# Replacements in a nanobody designed against a Rhizobium DUF736 protein

Our target was a DUF736 domain-containing protein from Rhizobium.

Target sequence: MTTIGKFKKSNNNAFSGGIFTVELQSSDVHIIPFSTPVSANAPSHRVIVGGVEIGVAWTRLAPKDGHYLRLDLDEPSFAAPIYADLFKDQIGEGFTLVLARGATPQGGG

Starting nanobody, numbered sequentially along the chain: QVQLVESGGGLVQAGGSLRLSCAASGLTLSNYDTGWFRQAPGKEREFVAAIFTDGSTYYADSVKGRFTISRDNSKNTQYLQMNSLKPEDTAVYYCAADVPDSGSSYGSILYWGQGTQVTVSS

Here is the predicted structure of the unmutated complex.
Amino acid sequence: MTTIGKFKKSNNNAFSGGIFTVELQSSDVHIIPFSTPVSANAPSHRVIVGGVEIGVAWTRLAPKDGHYLRLDLDEPSFAAPIYADLFKDQIGEGFTLVLARGATPQGGG
Amino acid sequence: QVQLVESGGGLVQAGGSLRLSCAASGLTLSNYDTGWFRQAPGKEREFVAAIFTDGSTYYADSVKGRFTISRDNSKNTQYLQMNSLKPEDTAVYYCAADVPDSGSSYGSILYWGQGTQVTVSS
Repeated sequence: MTTIGKFKKSNNNAFSGGIFTVELQSSDVHIIPFSTPVSANAPSHRVIVGGVEIGVAWTRLAPKDGHYLRLDLDEPSFAAPIYADLFKDQIGEGFTLVLARGATPQGGG
Repeated sequence: QVQLVESGGGLVQAGGSLRLSCAASGLTLSNYDTGWFRQAPGKEREFVAAIFTDGSTYYADSVKGRFTISRDNSKNTQYLQMNSLKPEDTAVYYCAADVPDSGSSYGSILYWGQGTQVTVSS
């Protein structure tokens, strides 16, 4: 598992922190919940880097944490989308973003 | 076609109990991680409880000790037993089924129900 970022929960399920990969290096990253009340199949958060939305996050279920966020980041300068999972740290109040690189895209042909 | 149908919601007095059901068709619940979320007016959808394919469970702190999630595989149905209900438990409750972790699935929880209203009066 490759750690690519660290975050703190800021307000009302928002997160702030940094992402550091070859393609994305920023300490000004915000993961902000949508205010939308009900959508059966919609992302739960938007991801903002330097004031620009570059992706979304989806809620997932996991035995150790109950749930976590899966980030789907893509913007024109990326060679490929960045997929990563945000987990609460076992110790402390922080969150760790872990790269899911190498995953095969679902479906397609 | 996959369908998750919640039932058992309603109006109940504070301190009372309710049992929600989520009947599935088009998928076998025991092969999925499943759970409940809720959304109160003007708030974001929040996690309540989950039951995983290995039978383990996880609860949000706000409901721990009061709510119990379970599954009856012979009926392809999951349940949320809600005891000691409080007005702050008032919300629409949604059943959810998540694709088991394969490392290849990106995006949303794959299947949601339509929701069932729970209203807890003082």

All structures and binding effects here were computed, and none was tested by experiment.

## I109Q

We began in the binder's CDR3, where glutamine replaced Ile109, a residue that only grazed target Asn41 and Arg60. Predicted binding was essentially unchanged, so the starting design stayed. Gln109 rested against target Asn41, suggesting room for a polar group but little reward.

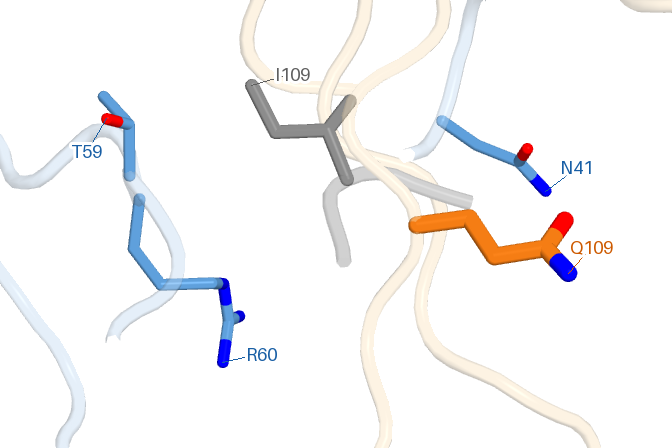
I109Q, with the old side chain gray, the new one orange, and target Asn41, Thr59 and Arg60 blue. These views use one predicted model apiece and draw its polar contacts as dashes; the discussion ignores those that don't recur across predictions.

## F52W and Y106W

Next, two binder rings became tryptophan: CDR2's Phe52, which lay against target Leu61, Ala62 and Pro63, and CDR3's Tyr106, which met target Arg70, Tyr83 and Ala103. This mutant underperformed the starting design in silico. It could not be placed reliably, perhaps because one or both rings were too bulky.

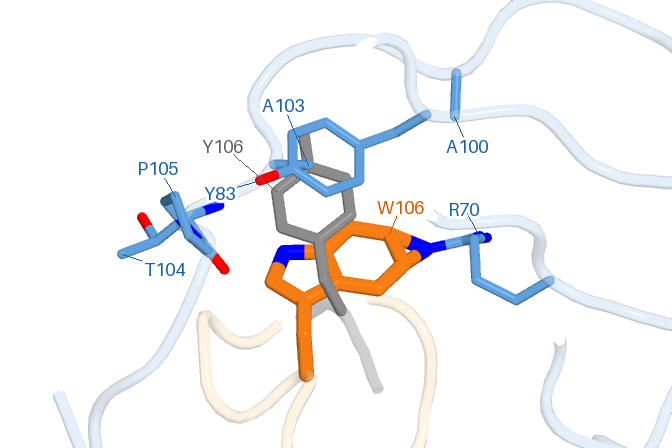
Y106W, with target residues including Arg70, Tyr83 and Ala103.

## D33W and D98W

Here two binder aspartates became tryptophan. Asp33, in CDR1, touched target Leu61, while Asp98, in CDR3, formed a salt bridge with target Arg60 and a hydrogen bond to Leu61's backbone. The calculation disfavored the pair. No dependable complex emerged, leaving crowding and lost polar bonds as possible causes.

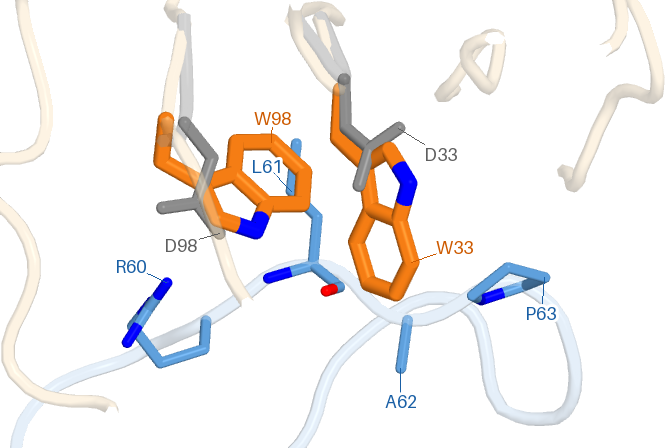
D33W and D98W overlaid on the earlier pose, beside target Arg60 through Pro63.

## D33L and D98W

What about leucine for binder Asp33, beside target Leu61, with tryptophan again replacing Asp98, the partner of target Arg60? Predicted binding was reduced relative to the start, and the binding geometry was uncertain. Suspicion fell on the shared Trp98, although it was never tried alone.

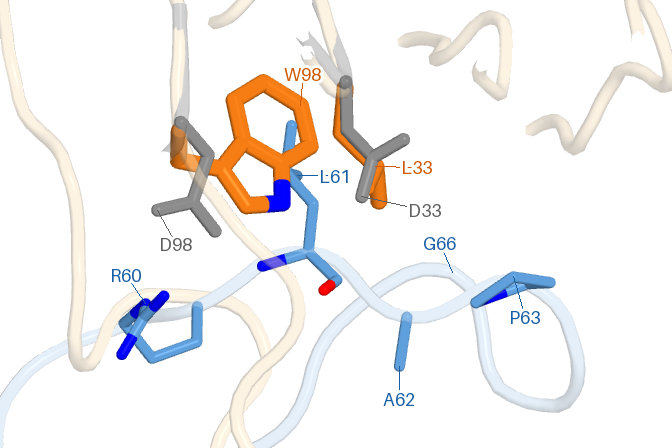
D33L and D98W overlaid on the earlier pose, near target Arg60, Leu61 and Gly66.

## D33A

Binder Asp33, the neighbor of target Leu61, was then trimmed to alanine. The mutant was about as likely to bind, by the model, and was not kept. The pose shifted, yet Ala33 still touched Leu61, so the carboxylate seemed dispensable here.

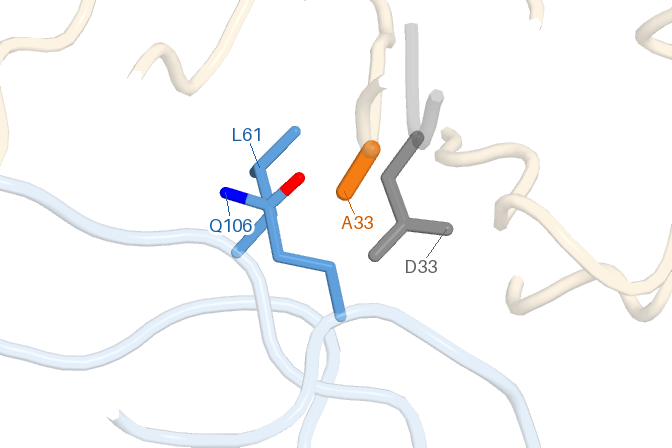
D33A with target Leu61 and Gln106.

## G107P and L110I

In CDR3, proline replaced Gly107, which brushed target Trp58, and isoleucine replaced Leu110, which had no lasting target contact. Predicted binding improved, making this the best design so far.

In a shifted pose, Pro107 met target Trp58 and Arg70, and Ile110 met target Thr59, while binder Tyr106 left target Tyr83 and Ala103. Proline may have stiffened the loop, and branched isoleucine may have fitted the target strand better, but their contributions could not be separated.

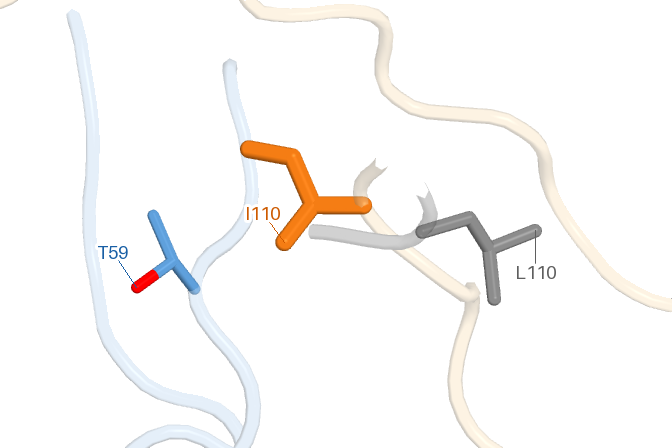
L110I beside target Thr59, with the old binder overlaid on the new pose.

## D98N

On that background, asparagine replaced binder Asp98, which still paired with target Arg60 and bonded to Leu61's backbone. The calculation strongly favored this mutant, and it became the best design so far.

The salt bridge was gone, but Asn98 kept the backbone hydrogen bond and contact with both residues. As the pose shifted, binder Val99 made a backbone hydrogen bond with Arg60, and framework Arg45 and Phe47 reached target Val38 and Leu61, respectively. The neutral amide apparently allowed a fit worth more than the charge pair.

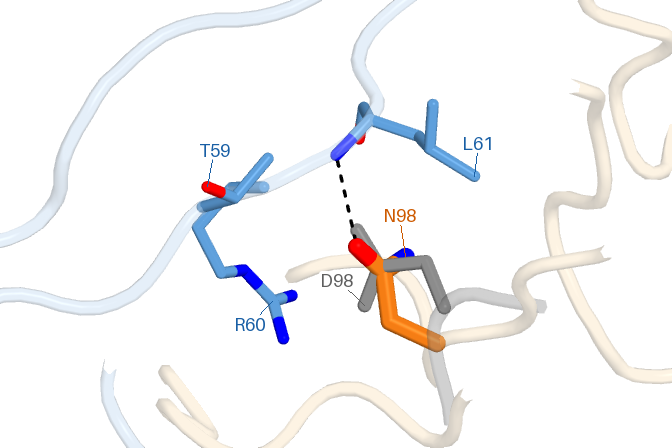
D98N with target Thr59, Arg60 and Leu61.

## D33N and I110L

Binder Asp33, now only skimming target Leu61, became asparagine, and Ile110, seated against target Thr59 and Leu61, reverted to leucine. Predicted binding fell far below that of the best design so far, with no trustworthy pose. Isoleucine's shape may have mattered, though D33N could also have been responsible.

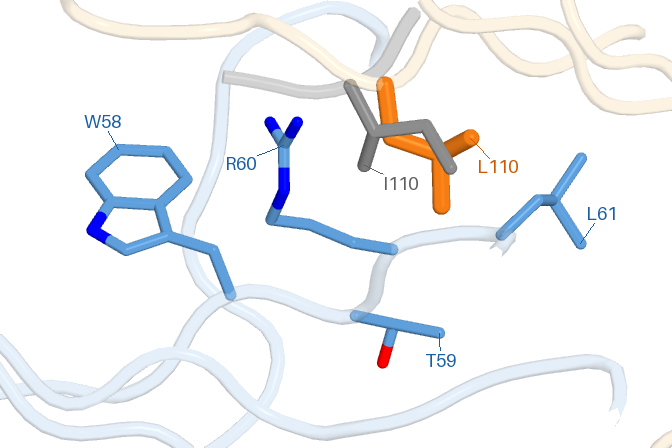
I110L beside target Trp58 through Leu61.

## F52L and I109Q

Leucine replaced binder Phe52, which touched target Ala62 and Pro63. Glutamine replaced binder Ile109, now against target Trp58 and bonded through its backbone to target Arg60. The mutant underperformed the best design so far in silico. Both new residues kept those contacts, which therefore explained little, although framework Phe37 lost target His67 and framework Phe47 lost target Leu61.

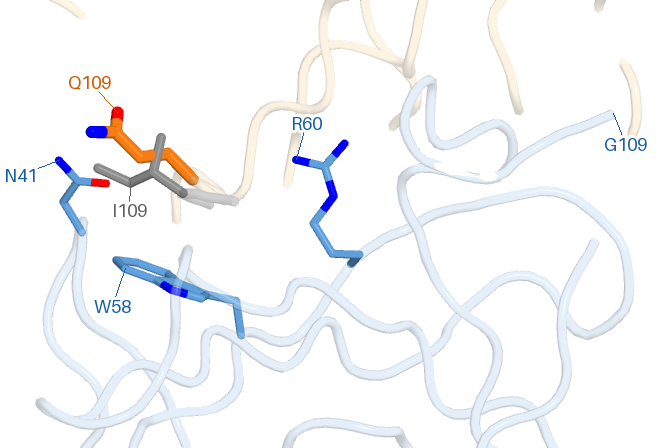
I109Q near target Asn41, Trp58 and Arg60.

## N98R and I110M

Binder Asn98, bonded to target Leu61's backbone, became arginine, while Ile110, against target Thr59 and Leu61, became methionine. By the model, this mutant was far less likely to bind. Its placement was unresolved, but a long cation beside target Arg60 could have been repelled, and flexible methionine might have fitted less snugly.

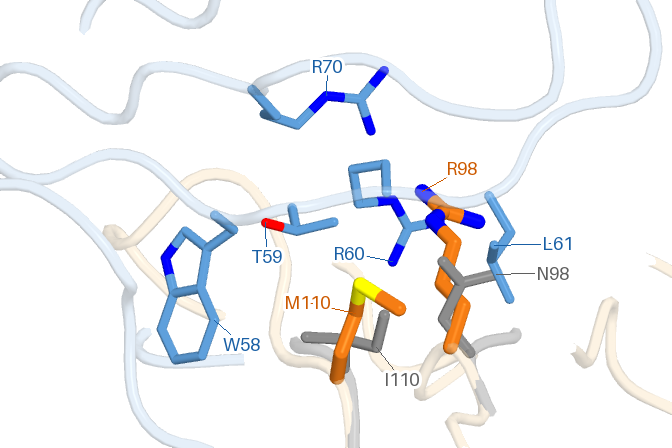
N98R and I110M overlaid on the earlier pose, near target Thr59, Arg60 and Leu61.

## A50S and P100M

Serine replaced CDR2's Ala50, which lightly touched target Leu61, and methionine replaced CDR3's Pro100, which grazed target Arg60. The calculation strongly disfavored the pair and gave no reliable arrangement. Such faint contacts hardly explained the loss; perhaps proline had supported the loop's shape.

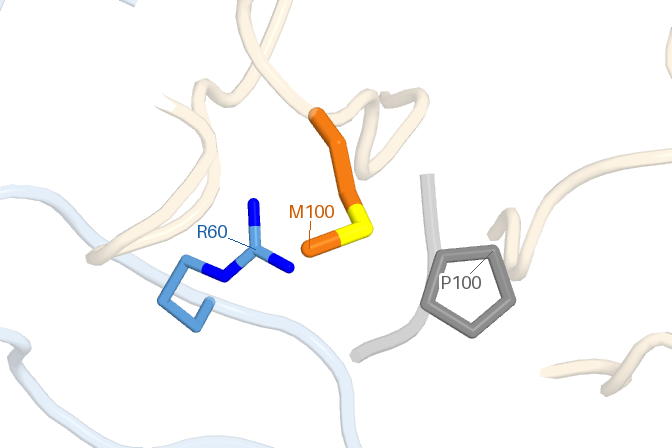
P100M overlaid on the earlier pose, beside target Arg60.

## I110L and Y111N

Two CDR3 neighbors changed next: Ile110, against target Thr59 and Leu61, to leucine, and Tyr111, against target Asn41, to asparagine. Predicted binding was greatly reduced, and new contacts could not be assigned. This second setback involving Leu110 hinted at a preference for isoleucine, though removing the ring may also have hurt.

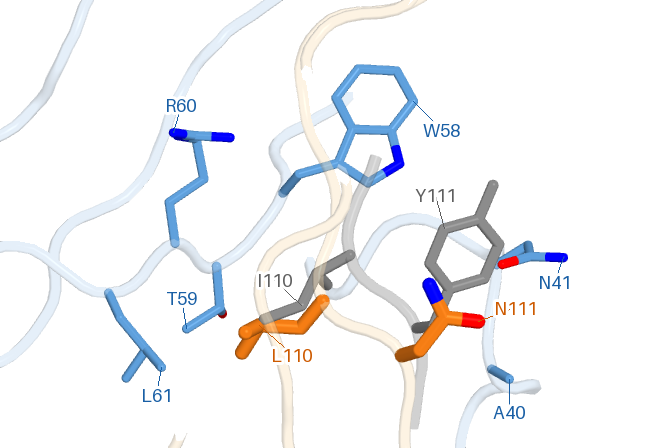
I110L and Y111N near target Asn41, Thr59 and Leu61.

## D101K and G103T

Also in CDR3, lysine replaced Asp101, which formed a salt bridge with target Arg60, and threonine replaced Gly103, which brushed target Gly102. The mutant underperformed by a wide margin in silico, yielding no credible complex. Charge reversal beside arginine was a plausible cause, as was lost glycine flexibility.

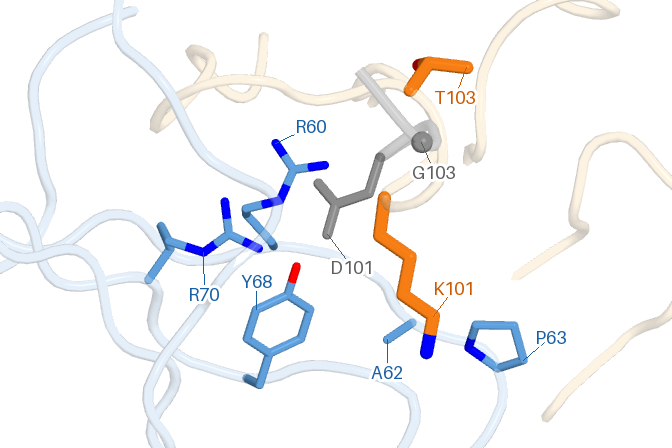
D101K and G103T near target Arg60, Tyr68 and Arg70.

## F52G and Y106A

Binder Phe52, against target Ala62 and Pro63, became glycine, and binder Tyr106, against target Arg70, became alanine. Predicted binding improved, and both replacements entered the best design so far.

Gly52 scarcely reached Pro63, and Ala106 had no persistent partner. However, binder Asp33 and Tyr58 gained contact with Pro63, and Tyr58 also with target Lys64. Removing bulk may have let neighbors settle closer, though neither replacement was tested alone.

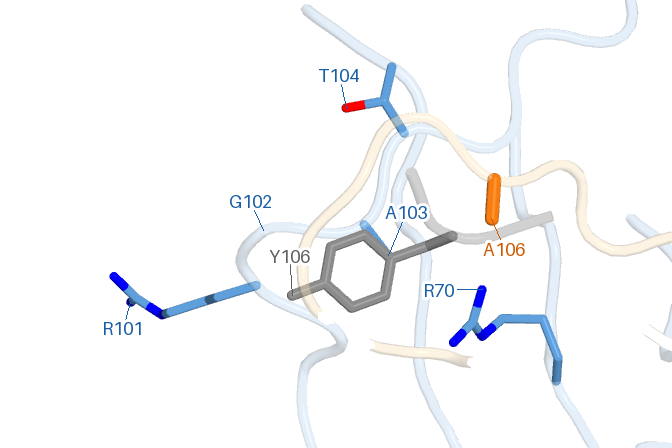
Y106A with target Arg70 and Arg101 through Thr104.

## D33N and S105G

Asparagine replaced binder Asp33, now against target Pro63, and glycine replaced CDR3's Ser105, which skimmed target Thr104. Against the best design so far, the calculation strongly disfavored this mutant.

Asn33 bonded to target Leu61's backbone, and Gly105's backbone bonded to target Arg70. Meanwhile, framework Glu44 lost its salt bridge with target Lys9, and framework Phe37 and Tyr94 lost target His67 and Val38, respectively. Those losses may have outweighed the new hydrogen bonds.

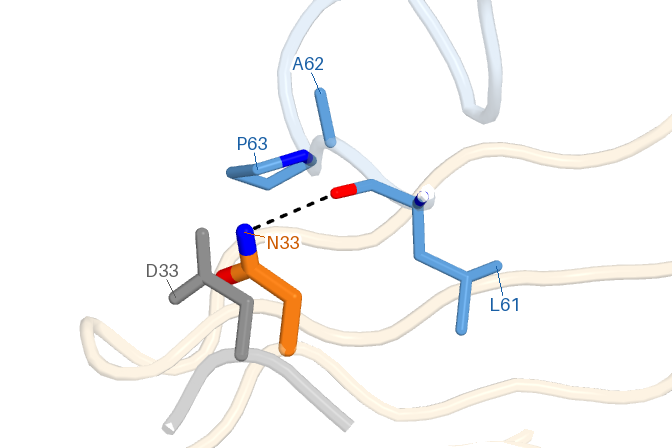
D33N with target Leu61, Ala62 and Pro63.

## D101L

Leucine replaced binder Asp101, which formed salt bridges with target Arg60 and Arg70 and a hydrogen bond with target Tyr68, but also sat near the target's like-charged Asp85. Predicted binding was sharply reduced. No reliable pose emerged, but losing those polar partners probably cost more than any relief from repulsion.

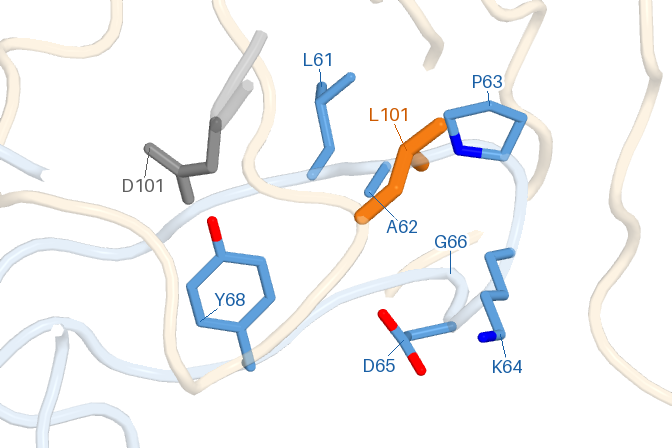
D101L overlaid on the earlier pose, near target Leu61 through Gly66 and Tyr68.

## The overall best design and what the predictions favored

The overall best carried F52G, D98N, Y106A, G107P and L110I. It far outperformed the start in silico, with a confidently modeled interface.

Its sequence: QVQLVESGGGLVQAGGSLRLSCAASGLTLSNYDTGWFRQAPGKEREFVAAIGTDGSTYYADSVKGRFTISRDNSKNTQYLQMNSLKPEDTAVYYCAANVPDSGSSAPSIIYWGQGTQVTVSS

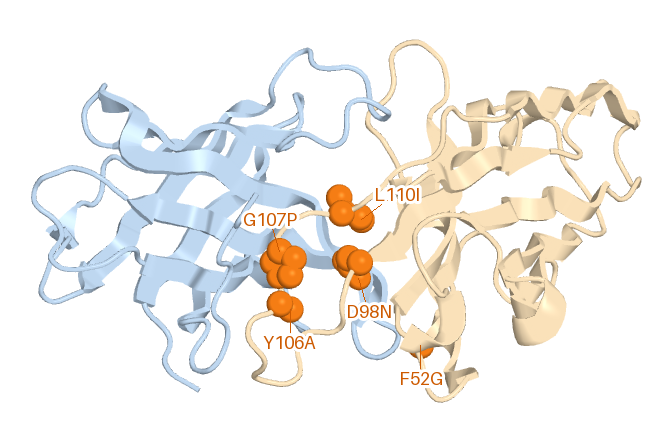
The final complex, with the target pale blue, the binder pale orange and the replaced side chains as orange spheres.

So what did this target want? The predictions favored CDR3 lying along the target strand from Trp58 to Leu61, with binder Val99, Pro107, Ser108 and Ile109 offering backbone hydrogen bonds to Arg60. Around that core, binder aromatics Phe37, Phe47, Tyr58 and Trp112 covered target Val38 and much of Thr59 through His67, while binder Glu44 paired with target Lys9.

The clearest preferences in the binder were a neutral amide at 98 and a carboxylate at 101, facing target Arg60 and Arg70. Paired replacements suggested, less firmly, proline at 107, isoleucine at 110 and small residues at 52 and 106. The calculation disfavored losing Asp101, as well as combinations that put bulky residues at 98, tryptophans at 52 and 106 or asparagine at 33, or that replaced Pro100 or Ile110.